Substitutions in a nanobody against a Liquorilactobacillus PARG domain protein

The nanobody covers a mostly helical patch near the C-terminal end of its target, a microbial-type PARG catalytic domain-containing protein from Liquorilactobacillus. Small side chains lie there beside a tryptophan and charged residues. All structures and outcomes here come from computation, and none has been measured.

Target sequence: MTNLTPTDYRNIAHHTMNLYQVEMNGLPQHSKLVKQLLVPNKNSSQNQTRIFVKNENLLTRLKKIPVGTKIGILSFASPIIIGGNFKAGINAQEQTICRNSYLYPELLQFRREYYYYNQQHENQGFYSRRMIVSQQVKFLRDETEMNYLRPARMIDVVSMAAPDVSLMKKKHYPISQRELRADLRWRITQILRQFAALGDQDLILGAFGCGSFENDAWMVAKIFQQQLTTTEFATAFKNIYFSITDLKQTAVFTAILSEHPRPLVDQK

Starting nanobody: DVQLQASGGGSVQAGGSLRLSCVASQNIDSFKFVGWYRQVPGSQRERVALIVDDIKLYAGSVEGRFTISRDNAKNSIYLQMNNLKPEDSAVYYCRAFGRNDYWGQGTQVTVSS

Structure prediction before any mutation:
Amino acid sequence: MTNLTPTDYRNIAHHTMNLYQVEMNGLPQHSKLVKQLLVPNKNSSQNQTRIFVKNENLLTRLKKIPVGTKIGILSFASPIIIGGNFKAGINAQEQTICRNSYLYPELLQFRREYYYYNQQHENQGFYSRRMIVSQQVKFLRDETEMNYLRPARMIDVVSMAAPDVSLMKKKHYPISQRELRADLRWRITQILRQFAALGDQDLILGAFGCGSFENDAWMVAKIFQQQLTTTEFATAFKNIYFSITDLKQTAVFTAILSEHPRPLVDQK
Amino acid sequence: DVQLQASGGGSVQAGGSLRLSCVASQNIDSFKFVGWYRQVPGSQRERVALIVDDIKLYAGSVEGRFTISRDNAKNSIYLQMNNLKPEDSAVYYCRAFGRNDYWGQGTQVTVSS
Repeated sequence: MTNLTPTDYRNIAHHTMNLYQVEMNGLPQHSKLVKQLLVPNKNSSQNQTRIFVKNENLLTRLKKIPVGTKIGILSFASPIIIGGNFKAGINAQEQTICRNSYLYPELLQFRREYYYYNQQHENQGFYSRRMIVSQQVKFLRDETEMNYLRPARMIDVVSMAAPDVSLMKKKHYPISQRELRADLRWRITQILRQFAALGDQDLILGAFGCGSFENDAWMVAKIFQQQLTTTEFATAFKNIYFSITDLKQTAVFTAILSEHPRPLVDQK
Repeated sequence: DVQLQASGGGSVQAGGSLRLSCVASQNIDSFKFVGWYRQVPGSQRERVALIVDDIKLYAGSVEGRFTISRDNAKNSIYLQMNNLKPEDSAVYYCRAFGRNDYWGQGTQVTVSS
């Protein structure tokens, strides 16, 4: 874990954007907005998908995955704030990605169709089920070690928001466990289908929506466990890493993902 | 094979306390996960408390009232239950799991109003 300050995070963010201007000026961008439910893929590997849960930063995990592996990372997107306001020095998962990669410029393309649209369609905290899919985003560094990645890594990123339970509580909207479970299952299925359609071998996921959006980690972990044991996803990927920085959420995901017939693969 | 023996259940009035014990037949230091579950007849078994590595996790309905602990020297798992309520009445099962999965036989807890 790094002991970086908000000022350190702001400086890292500015440096990344300066590098983008120099390196990527005039080069094409590779992102799209997905509005529709994806159809199931018939992708399968020869082997069952292996699942790992670790108390770690996603960038630390990214470094450990062999160069040449096709990697997908789930960004826990803000539905209404581009890059989760990472330039303000906030230290959460989306901001960590945006500080250390060229994701933010890809997100700017969807100011109207994703961020403004969601602002106009709050839907009692559900917003929309749209997602931004950004292919081959350049990841520059692991800020936890203050070192640049050598080589830089080219990563597929899916940006998806969870329901905002924190907003539902604040505004006294009715909160239905059944509706939350159904909505989260839909979003998680969509995320996994998108990574499968891209042909990603290794996924870096985490405690989706369990931070500032206050979704129940037990529920979210159970939905992932249920989906990853279906015929559709059980052999769809090589490795899935749940890289989680909160100790209690790591423990919850570890317990849930080991309860039923796919015990966790132990770390060496 | 590991065998788990649960004990310490009984009848108590609301507001009372009980301490459940679970003794393993072999060393349990290697079990990453130990915990207590409970079941009311006709319902699914529900998670009450877990230790995952060194992190203690509780169901919302018991947090602040129940405390899970383990004593590896005694091969034992404990559940201290304070301020008991009638809805805490159930058969309580201990569990040790990871690579293998072992359950205790259960101990009845009955809380009267």

Numbering is sequential along each chain, with no antibody scheme. At the start, the binder's CDR2 residues Leu50, Val52, Ile55 and Leu57 cover the target's Trp218, Lys248, Ala251, Val252 and Thr254. Phe33 in CDR1 rests on target Thr254 and Ser258, while framework Arg47 touches target Trp218 and forms a salt bridge with Glu259. Each candidate is compared with the parent sequence, the best design so far.

The first candidate combines Leu57 to Gly with Arg95 to Ser, and the modelled interface deteriorates. Leu57 lies against the target's Trp218, Lys248, Ala251 and Val252, whereas Arg95 in CDR3 only grazes Glu259. The candidate has no reliable placement on the target. Removing leucine's nonpolar side chain is a plausible cause, though the lost charge may also matter.

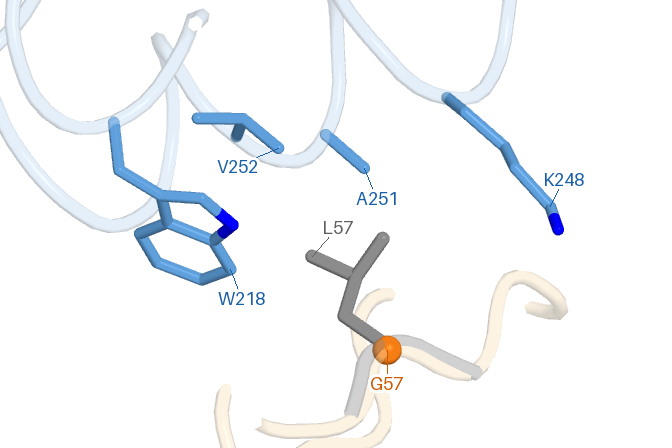
Leu57 to Gly, overlaid on the parent's pose near Trp218, Lys248, Ala251 and Val252, with the old side chain gray, the new residue orange and target residues blue. Dashes in these pictures mark polar contacts in a single prediction; the description keeps to bonds found in a majority of the models.

Val52 to Leu underperforms in silico. Valine sits against the target's Ala251 and Thr254, and with leucine the binding mode becomes uncertain. Both are hydrophobic, so the likely problem is fitting a longer side chain this close to the helix.

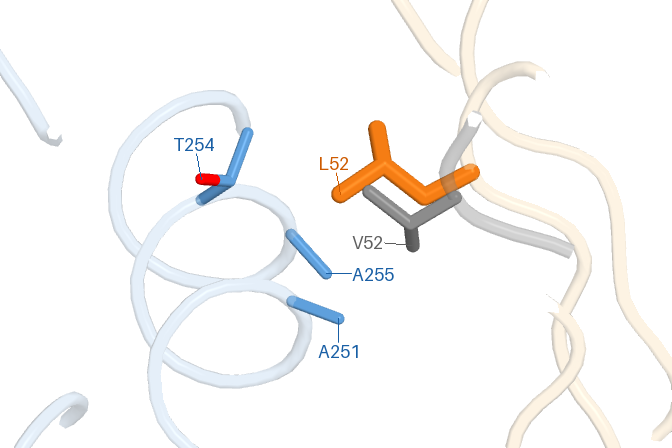
Val52 to Leu beside target Ala251, Thr254 and Ala255.

With Leu57 to Thr, the modelled interface deteriorates, and no dependable pose emerges. Threonine is shorter and carries a hydroxyl, which probably makes it a poor cover for the target's Trp218 and Val252.

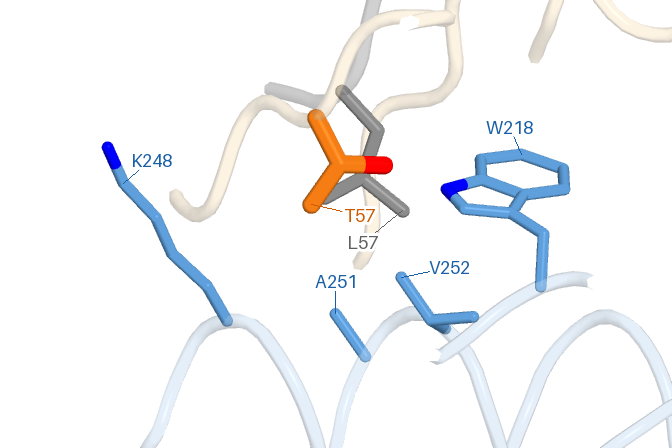
Leu57 to Thr beside target Trp218, Lys248, Ala251 and Val252.

Pairing Ile55 to Asn with Leu57 to Asn gives a candidate that underperforms in silico. In the parent, both residues touch the target's Lys248 and Ala251; the candidate cannot be placed with confidence. Amides are costly to bury without hydrogen-bond partners, which could apply at either position.

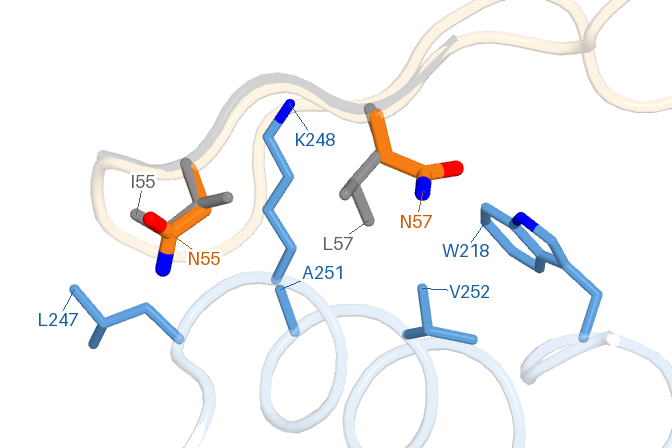
Ile55 to Asn and Leu57 to Asn, overlaid on the parent's pose near target Trp218, Leu247, Lys248, Ala251 and Val252.

Leu50 to Arg makes the modelled interface deteriorate. Leucine's contact with target Trp218 gives way to an uncertain pose. Arginine can stack on tryptophan, but this spot seems to prefer a compact, nonpolar group.

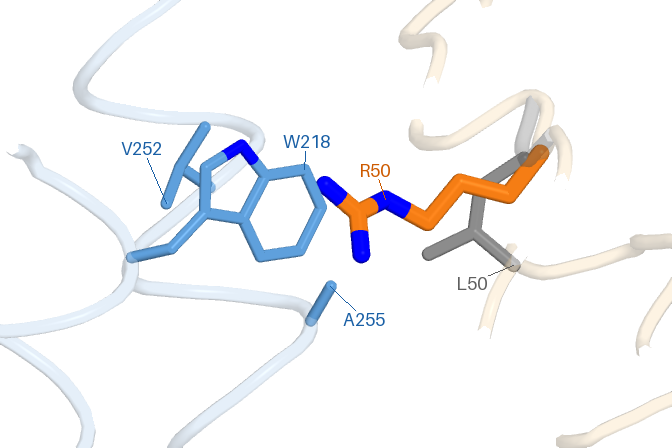
Leu50 to Arg, overlaid on the parent's pose near target Trp218, Val252 and Ala255.

A candidate carrying Phe33 to Asp and Leu50 to His underperforms in silico. Polar groups replace both the ring on target Thr254 and Ser258 and the leucine on Trp218, and the nanobody finds no convincing position. Either loss of nonpolar surface could be responsible.

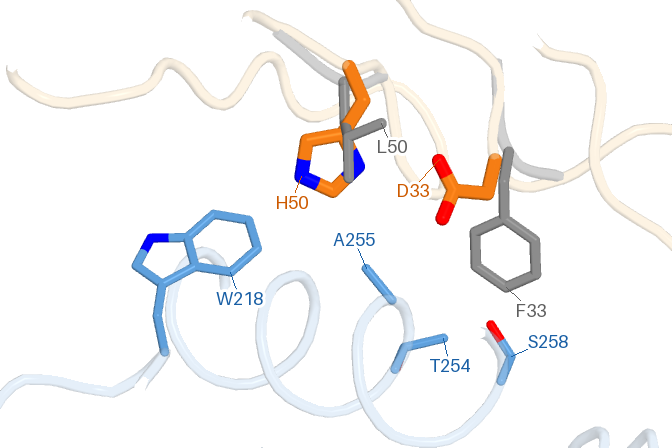
Phe33 to Asp and Leu50 to His, overlaid on the parent's pose near target Trp218, Thr254, Ala255 and Ser258.

When Phe33 to Trp accompanies Val52 to Leu, the modelled interface deteriorates. Both substitutions enlarge residues that touch target Thr254, and the pose is again unresolved. Because Leu52 is unfavorable alone, this says little about tryptophan.

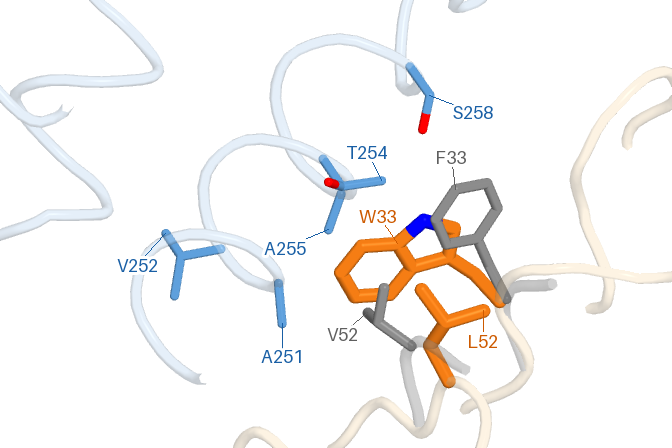
Phe33 to Trp and Val52 to Leu, overlaid on the parent's pose near target Ala251, Val252, Thr254, Ala255 and Ser258.

Phe33 to Leu with Arg95 to Lys underperforms in silico. The pair preserves hydrophobicity near target Ser258 and positive charge near Glu259, yet yields no trustworthy pose. Shape may matter at one or both sites. The starting sequence remains the parent.

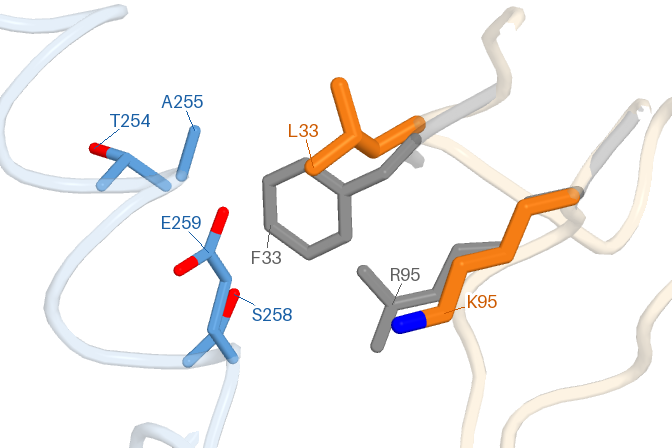
Phe33 to Leu and Arg95 to Lys, overlaid on the parent's pose near target Thr254, Ala255, Ser258 and Glu259.

With Ile55 to Val and Phe97 to Val, the modelled interface improves greatly. Val55 keeps isoleucine's contact with target Ala251 but loses Lys248. In CDR3, Phe97 only brushes target Ala255 and Ser258, and Val97 lightly touches Ser258 and His260. The nanobody shifts, and Phe33 leaves Thr254. Smaller side chains may let it settle more comfortably, though neither substitution can be credited alone. Both enter the parent sequence.

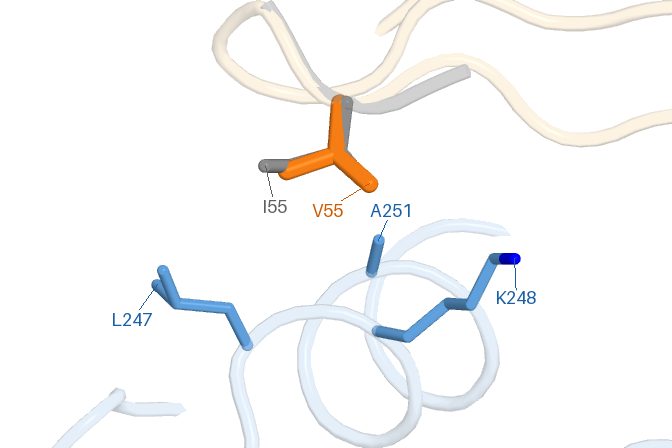
Ile55 to Val beside target Leu247, Lys248 and Ala251.

Asp29 to Leu together with Asn100 to Gly outperforms the parent in silico. Position 29 in CDR1 has no stable target contact with either residue, and position 100 in CDR3 just skims target His260 before and after. The contacts do not explain the gain, although glycine might ease a turn in the loop. Both substitutions are kept.

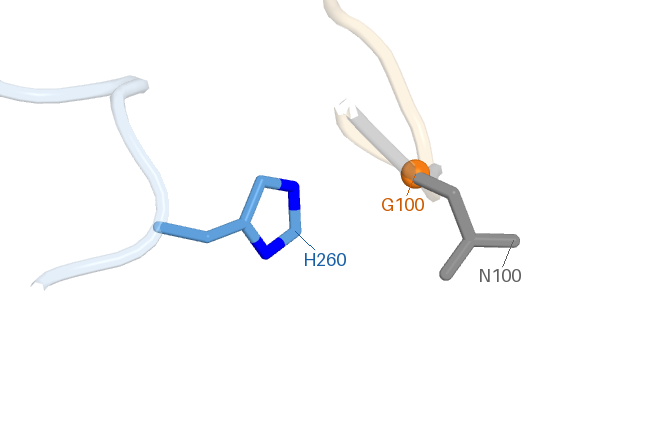
Asn100 to Gly beside target His260.

Combining Leu57 to Ile with Val97 to Tyr makes the modelled interface deteriorate sharply. Ile57 retains the target's Trp218, Ala251 and Val252 but loses Lys248. Val97 by now rests against target Ser258, and tyrosine keeps that contact while adding a hydrogen bond to its backbone. Binder Tyr37 also gains a hydrogen bond to Glu259, and Val55 reaches Lys248. However, binder Phe33 loses Ser258, and both the Gly98 backbone hydrogen bond and the Asp101 contact with target His260 disappear. The new hydrogen bonds apparently do not make up for these losses.

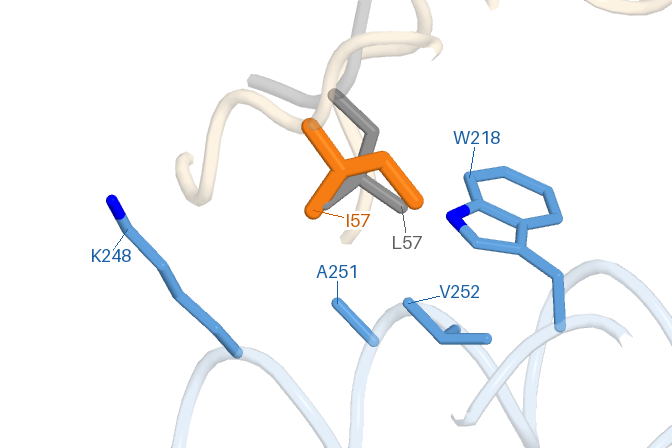
Leu57 to Ile beside target Trp218, Lys248, Ala251 and Val252.

For Asp53 to Lys, the modelled interface improves. Neither side chain at this CDR2 position makes lasting contact with the target, but nearby Val55 gains contact with target Lys248. The effect is probably indirect, through loop shape or overall charge. Lys53 joins the parent sequence.

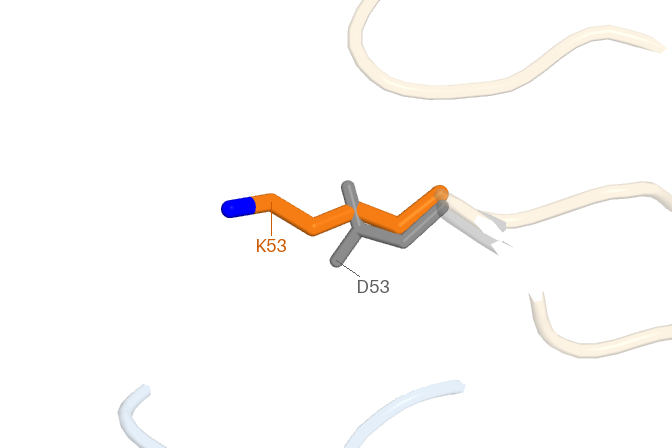
Asp53 to Lys, with no target residue close enough to draw.

Val52 to Gln with Leu57 to Glu underperforms in silico by a wide margin. The parent's nonpolar contacts around target Ala251 are replaced by an unreliable pose. Burying an amide and a carboxylate there is probably costly, even with the target's Lys248 nearby.

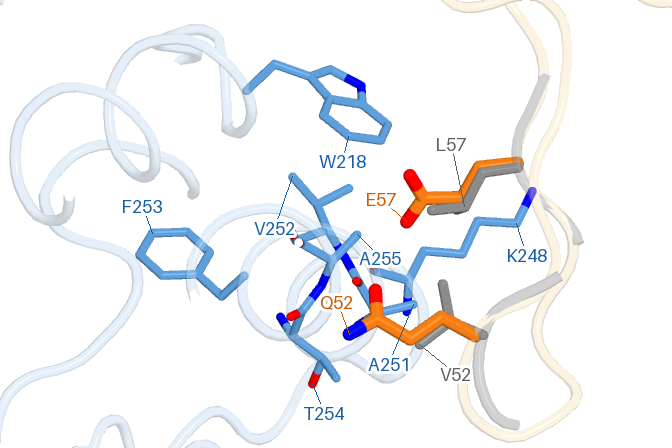
Val52 to Gln and Leu57 to Glu, overlaid on the parent's pose near target Trp218, Lys248 and Ala251 through Ala255.

On its own, Leu57 to Ile underperforms in silico. Isoleucine again touches the target's Trp218, Ala251 and Val252 but misses Lys248, suggesting that leucine's branching gives a better reach. The setback is smaller than when Tyr97 is present, which hints that tyrosine adds its own penalty, although the parents differ at position 53.

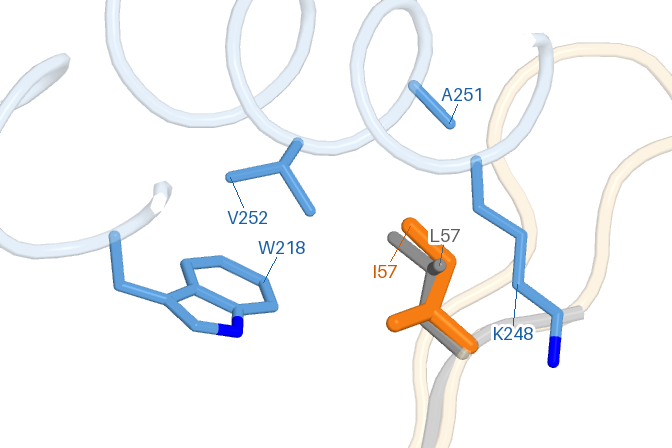
Leu57 to Ile as a single substitution beside target Trp218, Lys248, Ala251 and Val252.

With Val52 to Glu and Asp101 to Trp, the modelled interface deteriorates severely. A charge replaces the valine against target Ala251 and Thr254, a bulky ring replaces the CDR3 aspartate against His260, and no clear binding mode survives. Glutamate fits the pattern of longer residues faring poorly at position 52, but tryptophan may contribute too.

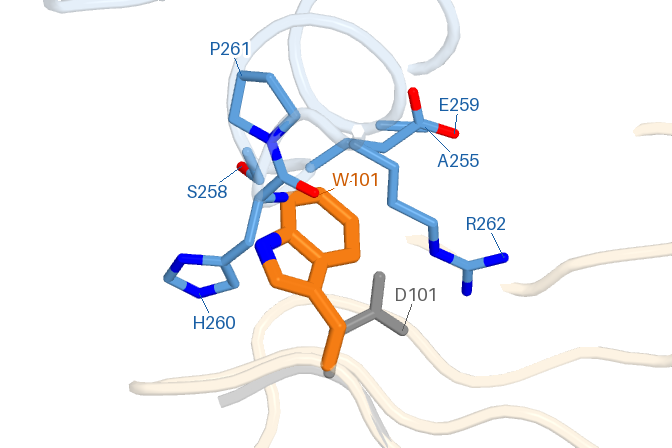
Asp101 to Trp, overlaid on the parent's pose near target Ala255 and Ser258 through Arg262.

The best design overall carries Asp29 to Leu, Asp53 to Lys, Ile55 to Val, Phe97 to Val and Asn100 to Gly. It far outperforms the starting nanobody in silico, and its interface is predicted with confidence.

Final nanobody: DVQLQASGGGSVQAGGSLRLSCVASQNILSFKFVGWYRQVPGSQRERVALIVKDVKLYAGSVEGRFTISRDNAKNSIYLQMNNLKPEDSAVYYCRAVGRGDYWGQGTQVTVSS

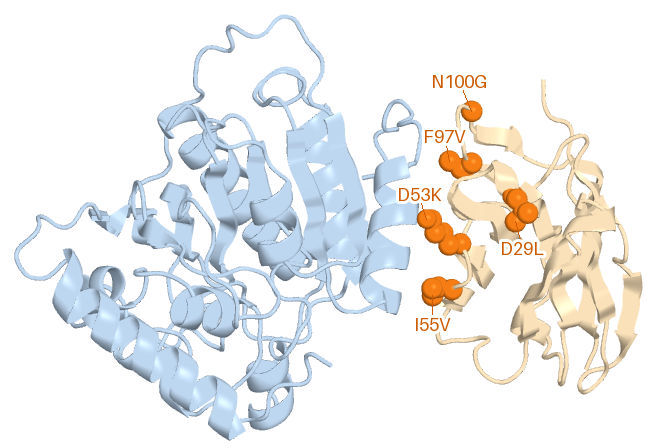
The final complex, with the target pale blue, the binder pale orange and side chains that differ from the start as orange spheres.

Against this target, the predictions favor a closely fitted, nonpolar CDR2. Leu50 and Leu57 cover target Trp218, with Leu57 extending to Lys248, Ala251 and Val252, and framework Arg47 also touching the tryptophan. Compact Val52 sits on target Ala251 and Thr254, and Val55 on Leu247, Lys248 and Ala251. In CDR1, Phe33 now meets target Ala255 and Glu259, while Lys32 touches Ser258.

At the adjoining target loop, the favored design is more polar. Binder Arg95 forms the salt bridge with Glu259, the backbones of Gly98 and Arg99 hydrogen-bond to His260, and Asp101 rests against that histidine, with small Val97 beside Ser258. The predictions argue against longer side chains at position 52, polar or charged ones at 50 and 57, and even isoleucine at 57. Less certainly, since these changes come only in pairs, they discourage large rings at 97 and 101 and the replacement of Phe33 or Arg95.